Student: The target is a type II toxin-antitoxin system YafO family toxin from Vibrionaceae.

Target sequence: MHKVSFSPEFEKEVIGQLGHKPTGLQTDLAAHLDAVGTGDMPIPYLGKTDAFNRPQSVVDADLHKIHVYDTNCPAFNQIEQQRWNDARSLRQRTSDTYFVYTRDYFDEHHCCFVGVVNPAHLKTNVTKSGFKWFAPLVDAANKFNGM

Starting binder: SMIETLEENLEILVKKDSNPRRGILIIARKIQKIVEEAKENGDEEELEELIELLKVFVEKIKDPRIKEFLEQAVEVVENGDNFEEFAEELEEQL

Here is the predicted structure of the unmutated complex.
């Protein structure tokens, strides 16, 4: 059973990007994380969930991403929304808005959500965007783990 | 207590098979916090309890990198050396 906490800025970033905070967001995130790898998709606005694989400081901070259904994302048009709605697995629910979280090193079911990224693919491509968009996420993740 | 939490974390570290560098750095900061609070409060008993706990885990840990870290941490605490400086140097080495 996952336990979810938020960095101080997370809820404000959700509201800023989505235009609202989903009802029961914290409970929905925990239920989503419990479902990853099981074949279930209990939370309709949450999708593909993976670790970041680069750069090393992001990997060291154990940062992960969840793709999010986001009608405010220009790249997430009606065609992409229909593809999401028709998906039969979480891996097929892809978007360009991420919720970013880290895990407690000593309790990997305890996750802390540290930010929202949009446009996600651009901002997390360090070759194109540098490290500036990851920096506050890494700092918050490391702070969560007592670093 | 912070020492009870550290003990629980060390029990997990013994079994964890990934990313020992991150585990070492996190444990180092936890030890630093215990040492700083104990020194601030003049709590010699807490420092001795910490040292004894770390020595137990030196014998339990099989990963040579983690074992060496704990051995060094024991020495730093026993000698009254600056643990914060040790933790910072450790981060640069790893």
């Amino acid at each position: 059973m996952h336990k979810v906490s938020f960095s101080p800025e997370f809820e404000k970033e959700v509201i800023g990007q989505l235009g609202h905070k989903p009802t029961g967001l914290q409970t929905d995130l925990a239920a989503h994380l419990d479902a990853v790898g099981t074949g279930d998709m209990p939370i309709p606005y949450l999708g593909k969930t993976d670790a970041f694989n680069r750069p090393q400081s992001v990997v060291d901070a154990d940062l992960h991403k969840i793709h999010v259904y986001d009608t405010n994302c220009p790249a997430f048009n009606q065609i992409e929304q229909q593809r999401w709605n028709d998906a039969r697995s979480l891996r097929q629910r892809t978007s360009d808005t991420y919720f970013v979280y880290t895990r407690d090193y000593f309790d990997e079911h305890h996750c802390c959500f540290v930010g929202v990224v949009n446009p996600a693919h651009l901002k997390t491509n360090v070759t194109k965007s540098g490290f500036k968009w990851f920096a506050p996420l890494v700092d918050a993740a490391n702070k969560f783990n007592g670093m | 207590s912070m020492i009870e939490t550290l003990e629980e974390n060390l029990e997990i570290l013994v079994k964890k098979d990934s990313n020992p560098r991150r585990g070492i750095l996190i444990i180092a900061r936890k030890i630093q916090k215990i040492v700083e609070e104990a020194k601030e409060n003049g709590d010699e008993e807490e420092l001795e309890e910490l040292i004894e706990l770390l020595k137990v885990f030196v014998e339990k840990i099989k990963d040579p990198r983690i074992k060496e870290f704990l051995e060094q941490a024991v020495e730093v605490v026993e000698n009254g050396d600056n643990f914060e400086e040790f933790a910072e140097e450790l981060e640069e080495q790893l």

Tutor: All the structures and binding effects here come from computation, not measurement.

Student: Would you expect the binder mutation S18->K to destabilise the complex?

Tutor: No, predicted stability stays about the same. This loop residue hydrogen-bonds to target Y105 through its backbone, which lysine can do too. The new positive charge sits near target R103, apparently at little cost. The starting design remains the parent.

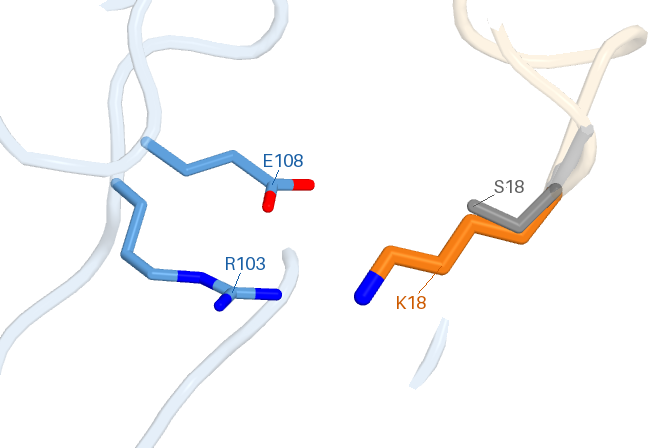
S18->K near target R103 and E108, with the old side chain gray, the new one orange and target residues blue. Only one of the repeated predictions is pictured each time, with dashes for its possible hydrogen bonds; the text goes by what most predictions agree on, which may be fewer bonds.

Student: Tell me plainly whether G23->N helps or harms predicted binding.

Tutor: It harms predicted binding badly. G23, in the binder's second helix, only grazes target Y105, yet with asparagine there is no reliable bound pose. Perhaps there is no room for a side chain.

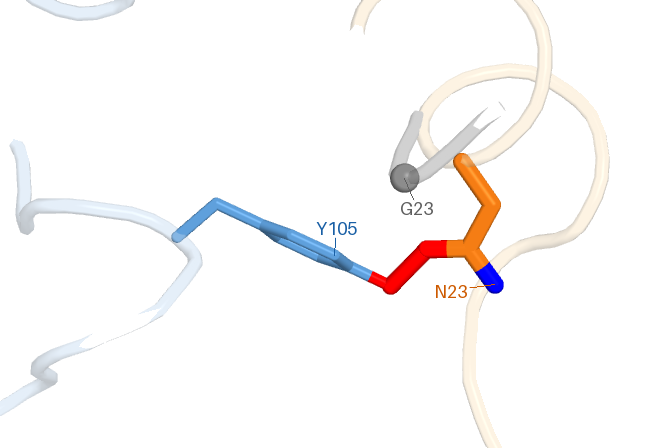
G23->N beside target Y105.

Student: Relative to the parent, would N9->F be expected to raise or lower binding?

Tutor: Lower it sharply, most likely. Both side chains rest against target F106 from the first helix, but binder K30 loses its contact with that ring. Pairing aromatics sounds attractive, though the extra bulk may disturb the neighbouring packing.

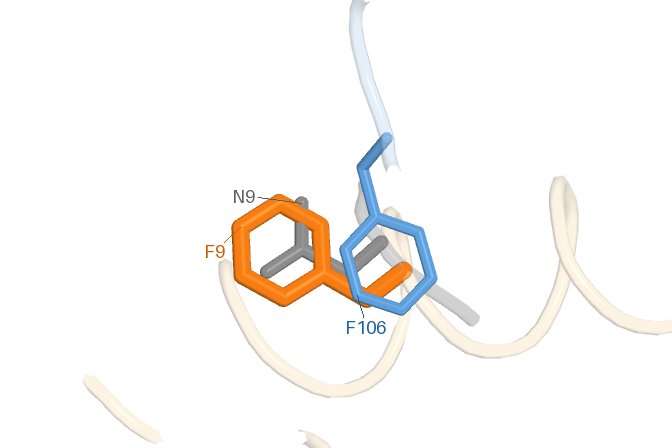
N9->F beside target F106.

Student: Would you expect L25->V to destabilise the complex?

Tutor: No, it is likely stabilised. Valine keeps this second-helix position against target M147, and binder R22 and E91 now touch M147 too, although binder R21 loses its salt bridge to target D60. The shorter hydrophobic side chain may let its neighbours close in. This variant becomes the parent.

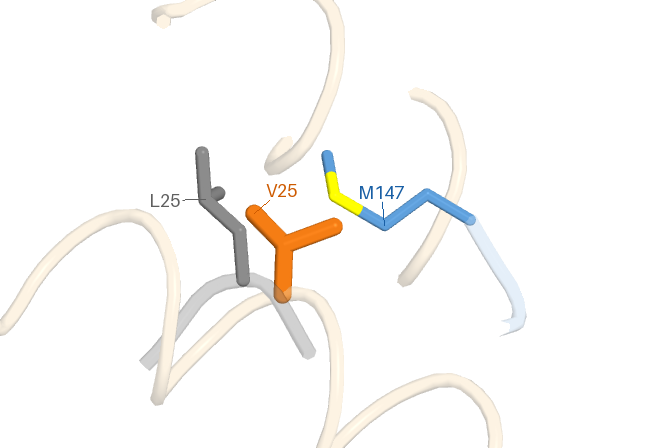
L25->V beside target M147.

Student: Do V25->L, R29->Y and E91->K together help or harm?

Tutor: They help, by prediction. Binder R29 touched target G146; tyrosine lies against both G146 and M147 and hydrogen-bonds to the M147 backbone. The restored leucine now rests on target D60, while K91 gives up the glutamate's contact with M147. Binder R21 regains its D60 salt bridge and touches target Q56, and binder R22 shifts its packing from target D60 and A61 to D62.

Tyrosine's broad ring and hydrogen bonding plausibly suit the end of the target chain, but no mutation can take the credit alone. All three carry forward into the new parent.

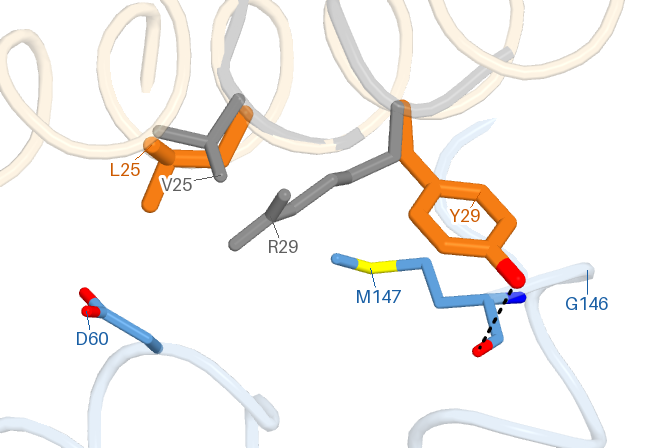
R29->Y and V25->L with target D60, G146 and M147, the old binder laid onto the new pose.

Student: Compared with that parent, is R21->Y predicted to raise or lower binding?

Tutor: Lower it greatly, in the prediction. Arginine touches target Q56 and pairs with D60, whereas tyrosine finds no lasting contact. Binder R22 also loses its salt bridge to target D62, and binder S18 its bond to target Y105. An uncharged ring seems a poor partner for this acidic patch.

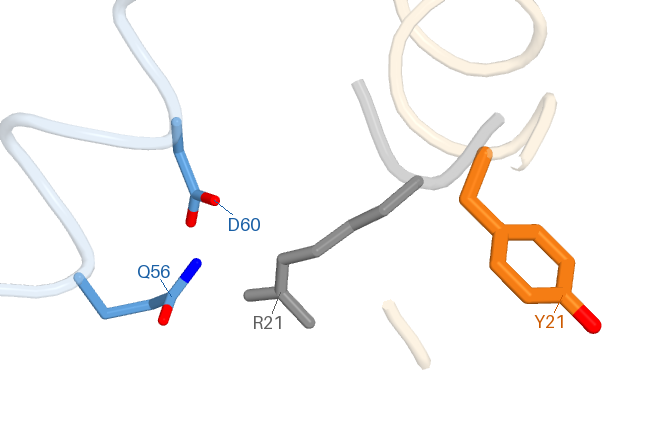
R21->Y near target Q56 and D60.

Student: Would you expect L25->N to destabilise the complex?

Tutor: Yes, it is likely much less stable. Leucine lies against target D60, while asparagine only brushes M147. Since valine also served here, the position probably needs a nonpolar surface.

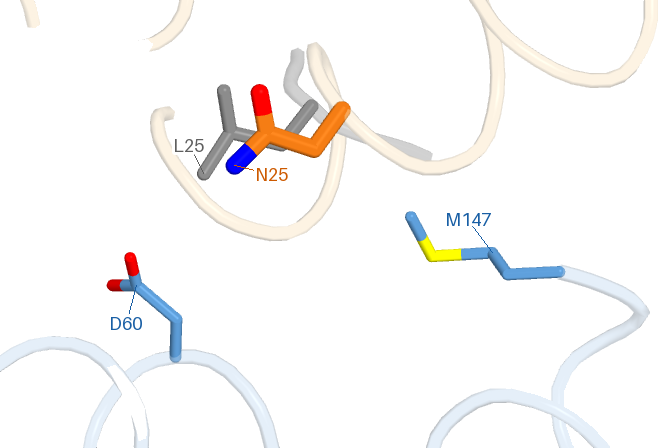
L25->N near target D60 and M147.

Student: Plainly, do L13->A, R21->Q and R22->L help or harm?

Tutor: They do severe predicted harm, leaving no dependable pose. In the parent, L13 touches target Y105 and R21 pairs with D60. R22 lies along target Y105, forms a salt bridge with D62, and hydrogen-bonds to N145 and the backbones of D60 and R103. Removing both charges while shrinking the leucine could undo much of that, though the effects can't be separated.

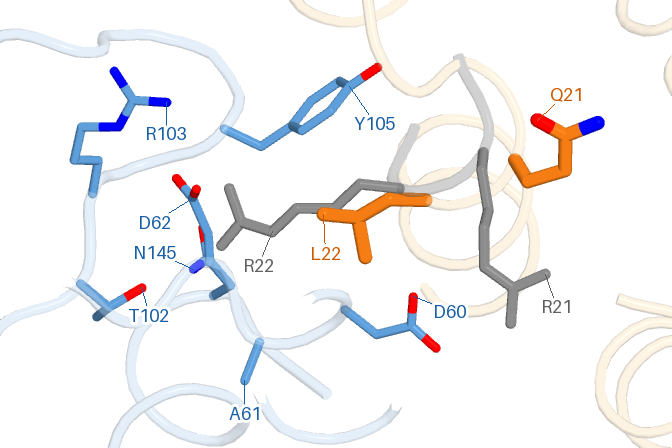
R22->L and R21->Q with target residues including D60, D62, R103 and Y105.

Student: Would S18->D, N19->G and P20->L be expected to raise or lower binding?

Tutor: Lower it, most likely. Binder position 18 loses its backbone hydrogen bond to target Y105, G19 keeps its own, and position 20 barely reaches Y105 either way. Adding glycine and removing proline may loosen the turn into the second helix.

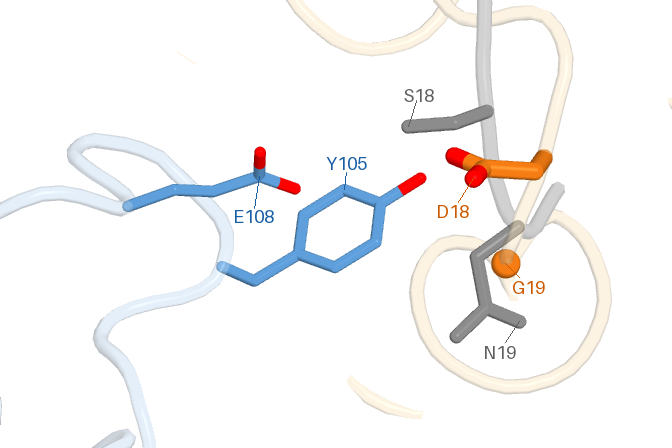
S18->D and N19->G near target Y105 and E108.

Student: Would you expect N9->S, R22->N and I27->Y to destabilise the complex?

Tutor: Yes, strongly, as modelled, and no convincing pose emerges. Binder N9 and I27 both touched target F106, and asparagine is probably too short to reproduce R22's network. Any of the three could be responsible.

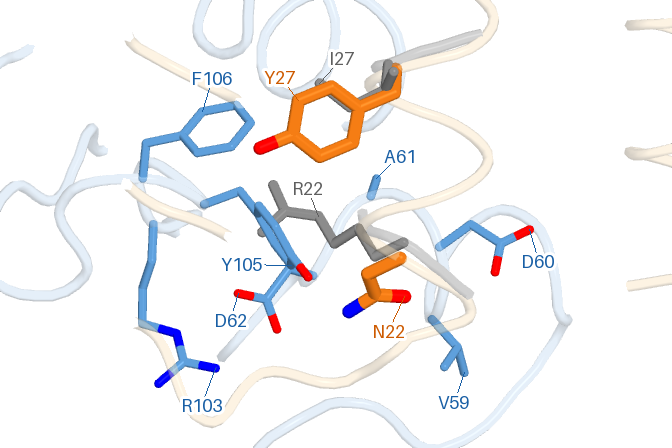
R22->N and I27->Y near target D60, D62, Y105 and F106, the variant laid onto the earlier design's pose.

Student: Does K16->G help or harm?

Tutor: It is predicted to harm a great deal. This loop lysine lies along target Y105, hydrogen-bonds to its backbone and forms a salt bridge with E108. Glycine keeps none of that, and binder S18 loses its bond to Y105 too. Lysine seems to supply both a nonpolar stem for the ring and a charged tip for the acid.

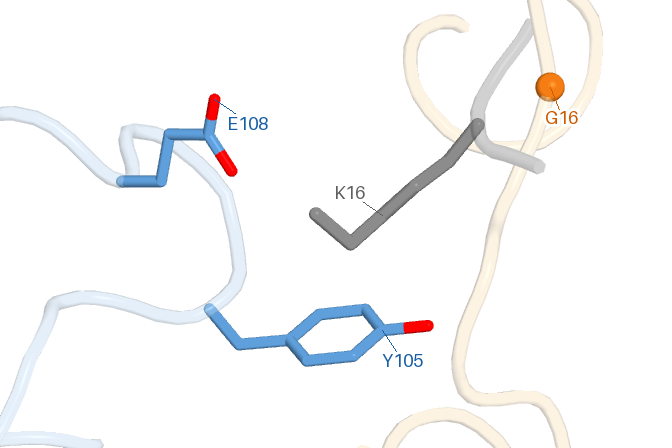
K16->G near target Y105 and E108.

Student: Would L25->K be expected to raise or lower binding?

Tutor: Lower it, and steeply, by prediction. Lysine replaces leucine's packing on target D60 with a salt bridge, which looks favourable on paper. As with asparagine, I infer that losing the hydrophobic side chain costs more than a polar group returns.

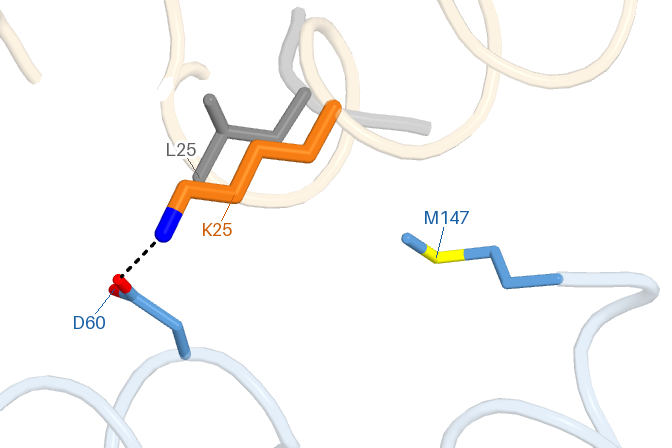
L25->K near target D60 and M147.

Student: Would you expect I12->W to destabilise the complex?

Tutor: Yes, it is likely destabilised considerably. Isoleucine touches target F106 from the first helix. Tryptophan keeps that contact, reaches Y105 and hydrogen-bonds to the F106 backbone. Those contacts don't explain the loss; the large ring may simply be hard to accommodate.

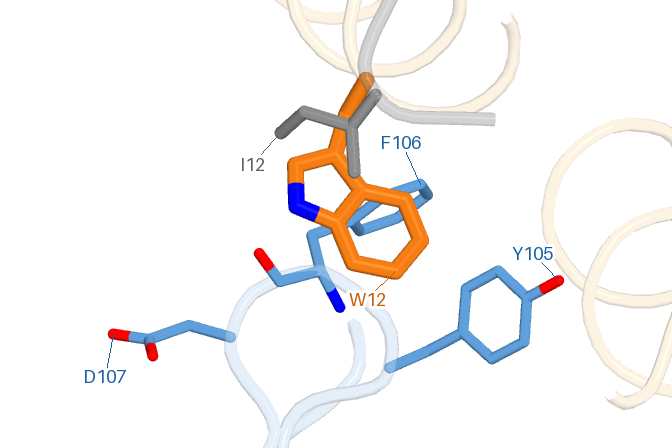
I12->W beside target Y105, F106 and D107.

Student: Tell me whether L13->F, R21->A and I27->V help or harm.

Tutor: They harm heavily, in the prediction. Binder F13 adds target F106 to leucine's contact with Y105, and binder V27 still touches F106. But A21 lets go of target Q56 and D60, and binder R22 loses its links to target D62 and R103 while settling elsewhere. That echoes R21->Y, although the other mutations may contribute.

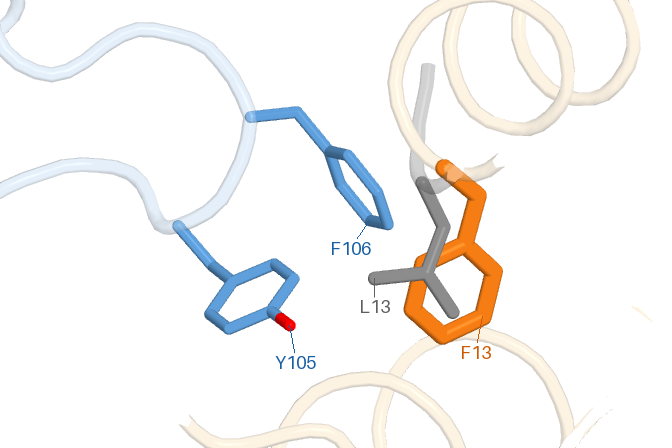
L13->F beside target Y105 and F106.

Student: Are N9->W, R21->S and R22->M predicted to raise or lower binding?

Tutor: Lower it substantially, most likely. Binder W9 stays on target F106, but S21 has no stable contact, and M22 rests on target Y105 and M147 without arginine's polar bonds. The salt bridge from binder K16 to target E108 goes too, as does binder Y29's contact with target G146. Nonpolar packing probably can't replace the lost charge pairing.

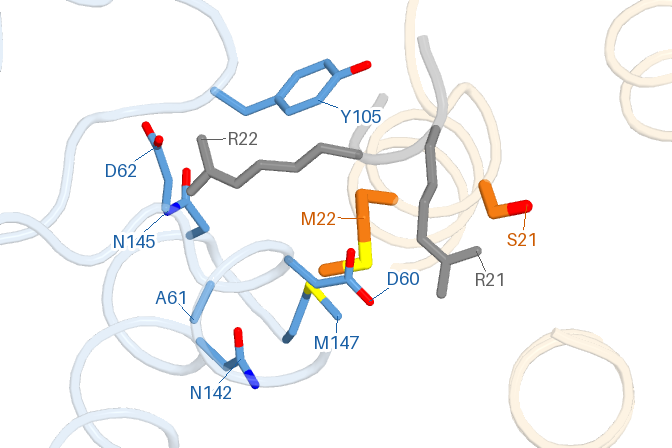
R22->M and R21->S with target residues including D60, D62, Y105 and M147.

Student: Would you expect L13->Y to destabilise the complex?

Tutor: Yes, the predicted loss is large. Both side chains touch target Y105, and binder R22 even gains packing on target D60, so the contacts offer no explanation. Leucine may just fit this space better.

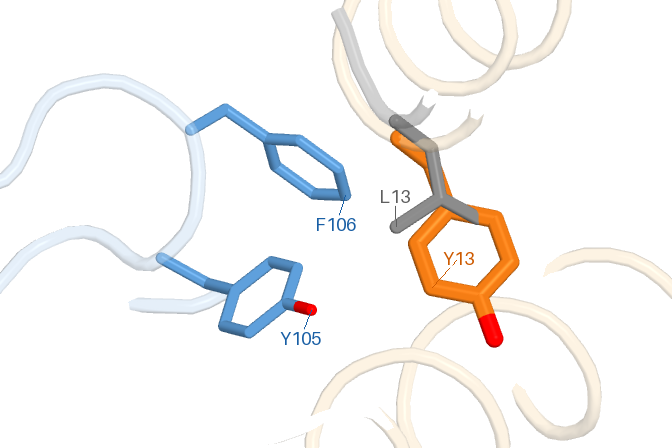
L13->Y beside target Y105 and F106.

Student: Does R22->D help or harm?

Tutor: It harms predicted binding severely, with no trustworthy pose remaining. A long, positive hydrogen-bond donor becomes a short acid near target D60 and D62, which probably repel it. This mutation comes alone, so it points directly to position 22.

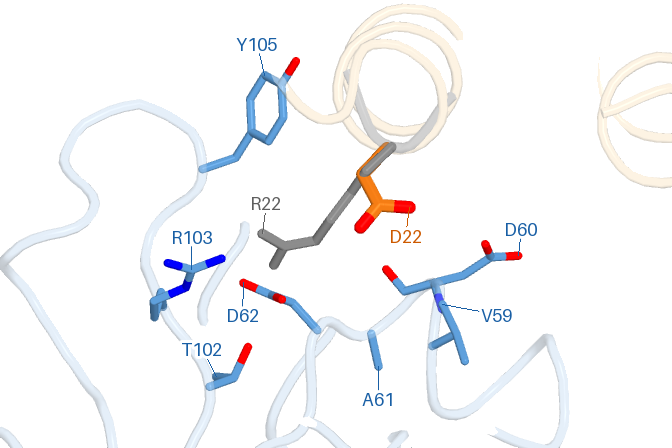
R22->D near target D60, D62, R103 and Y105, the variant laid onto the earlier design's pose.

Student: Would N19->S, P20->F and G23->A be expected to raise or lower binding?

Tutor: Lower it drastically, most likely, and the pose becomes uncertain. Binder N19 bonded to target Y105 through its backbone, while P20 and G23 only skimmed it. Crowding at position 23 would fit the G23->N result, but a reshaped turn could matter as well.

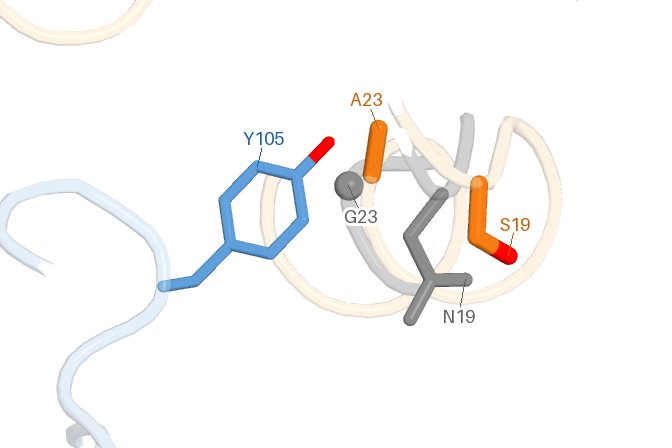
N19->S and G23->A beside target Y105.

Student: Which design is best overall?

Tutor: The parent formed by V25->L, R29->Y and E91->K. Position 25 is back to leucine, so it differs from the start only by R29->Y and E91->K. Its predicted binding is far better than the start's, and its interface is modelled with confidence.

Final binder: SMIETLEENLEILVKKDSNPRRGILIIAYKIQKIVEEAKENGDEEELEELIELLKVFVEKIKDPRIKEFLEQAVEVVENGDNFEEFAEELKEQL

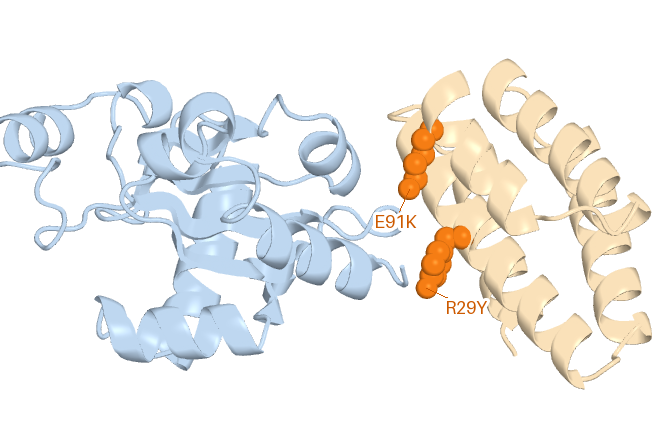
The whole final complex, with the target pale blue, the binder pale orange and side chains that differ from the start as orange spheres.

Student: What does this target want from a binder?

Tutor: The predictions favor a close fit around target Y105 and F106, using binder N9, the aliphatic I12, L13, I26 and I27, and the backbone at 18 and 19. They favor long positive side chains at binder positions 16, 21 and 22, facing target E108, D60 and D62 respectively. Binder position 25 suits leucine or valine, and tyrosine at 29 covers target G146 and M147, though its benefit appears only in combination.

They disfavor aromatics at binder positions 9, 12 and 13, polar residues at 25, and removing those positive charges. Glycine at 23 and the turn before it are best kept, since even residues that scarcely touch the target may shape the fit.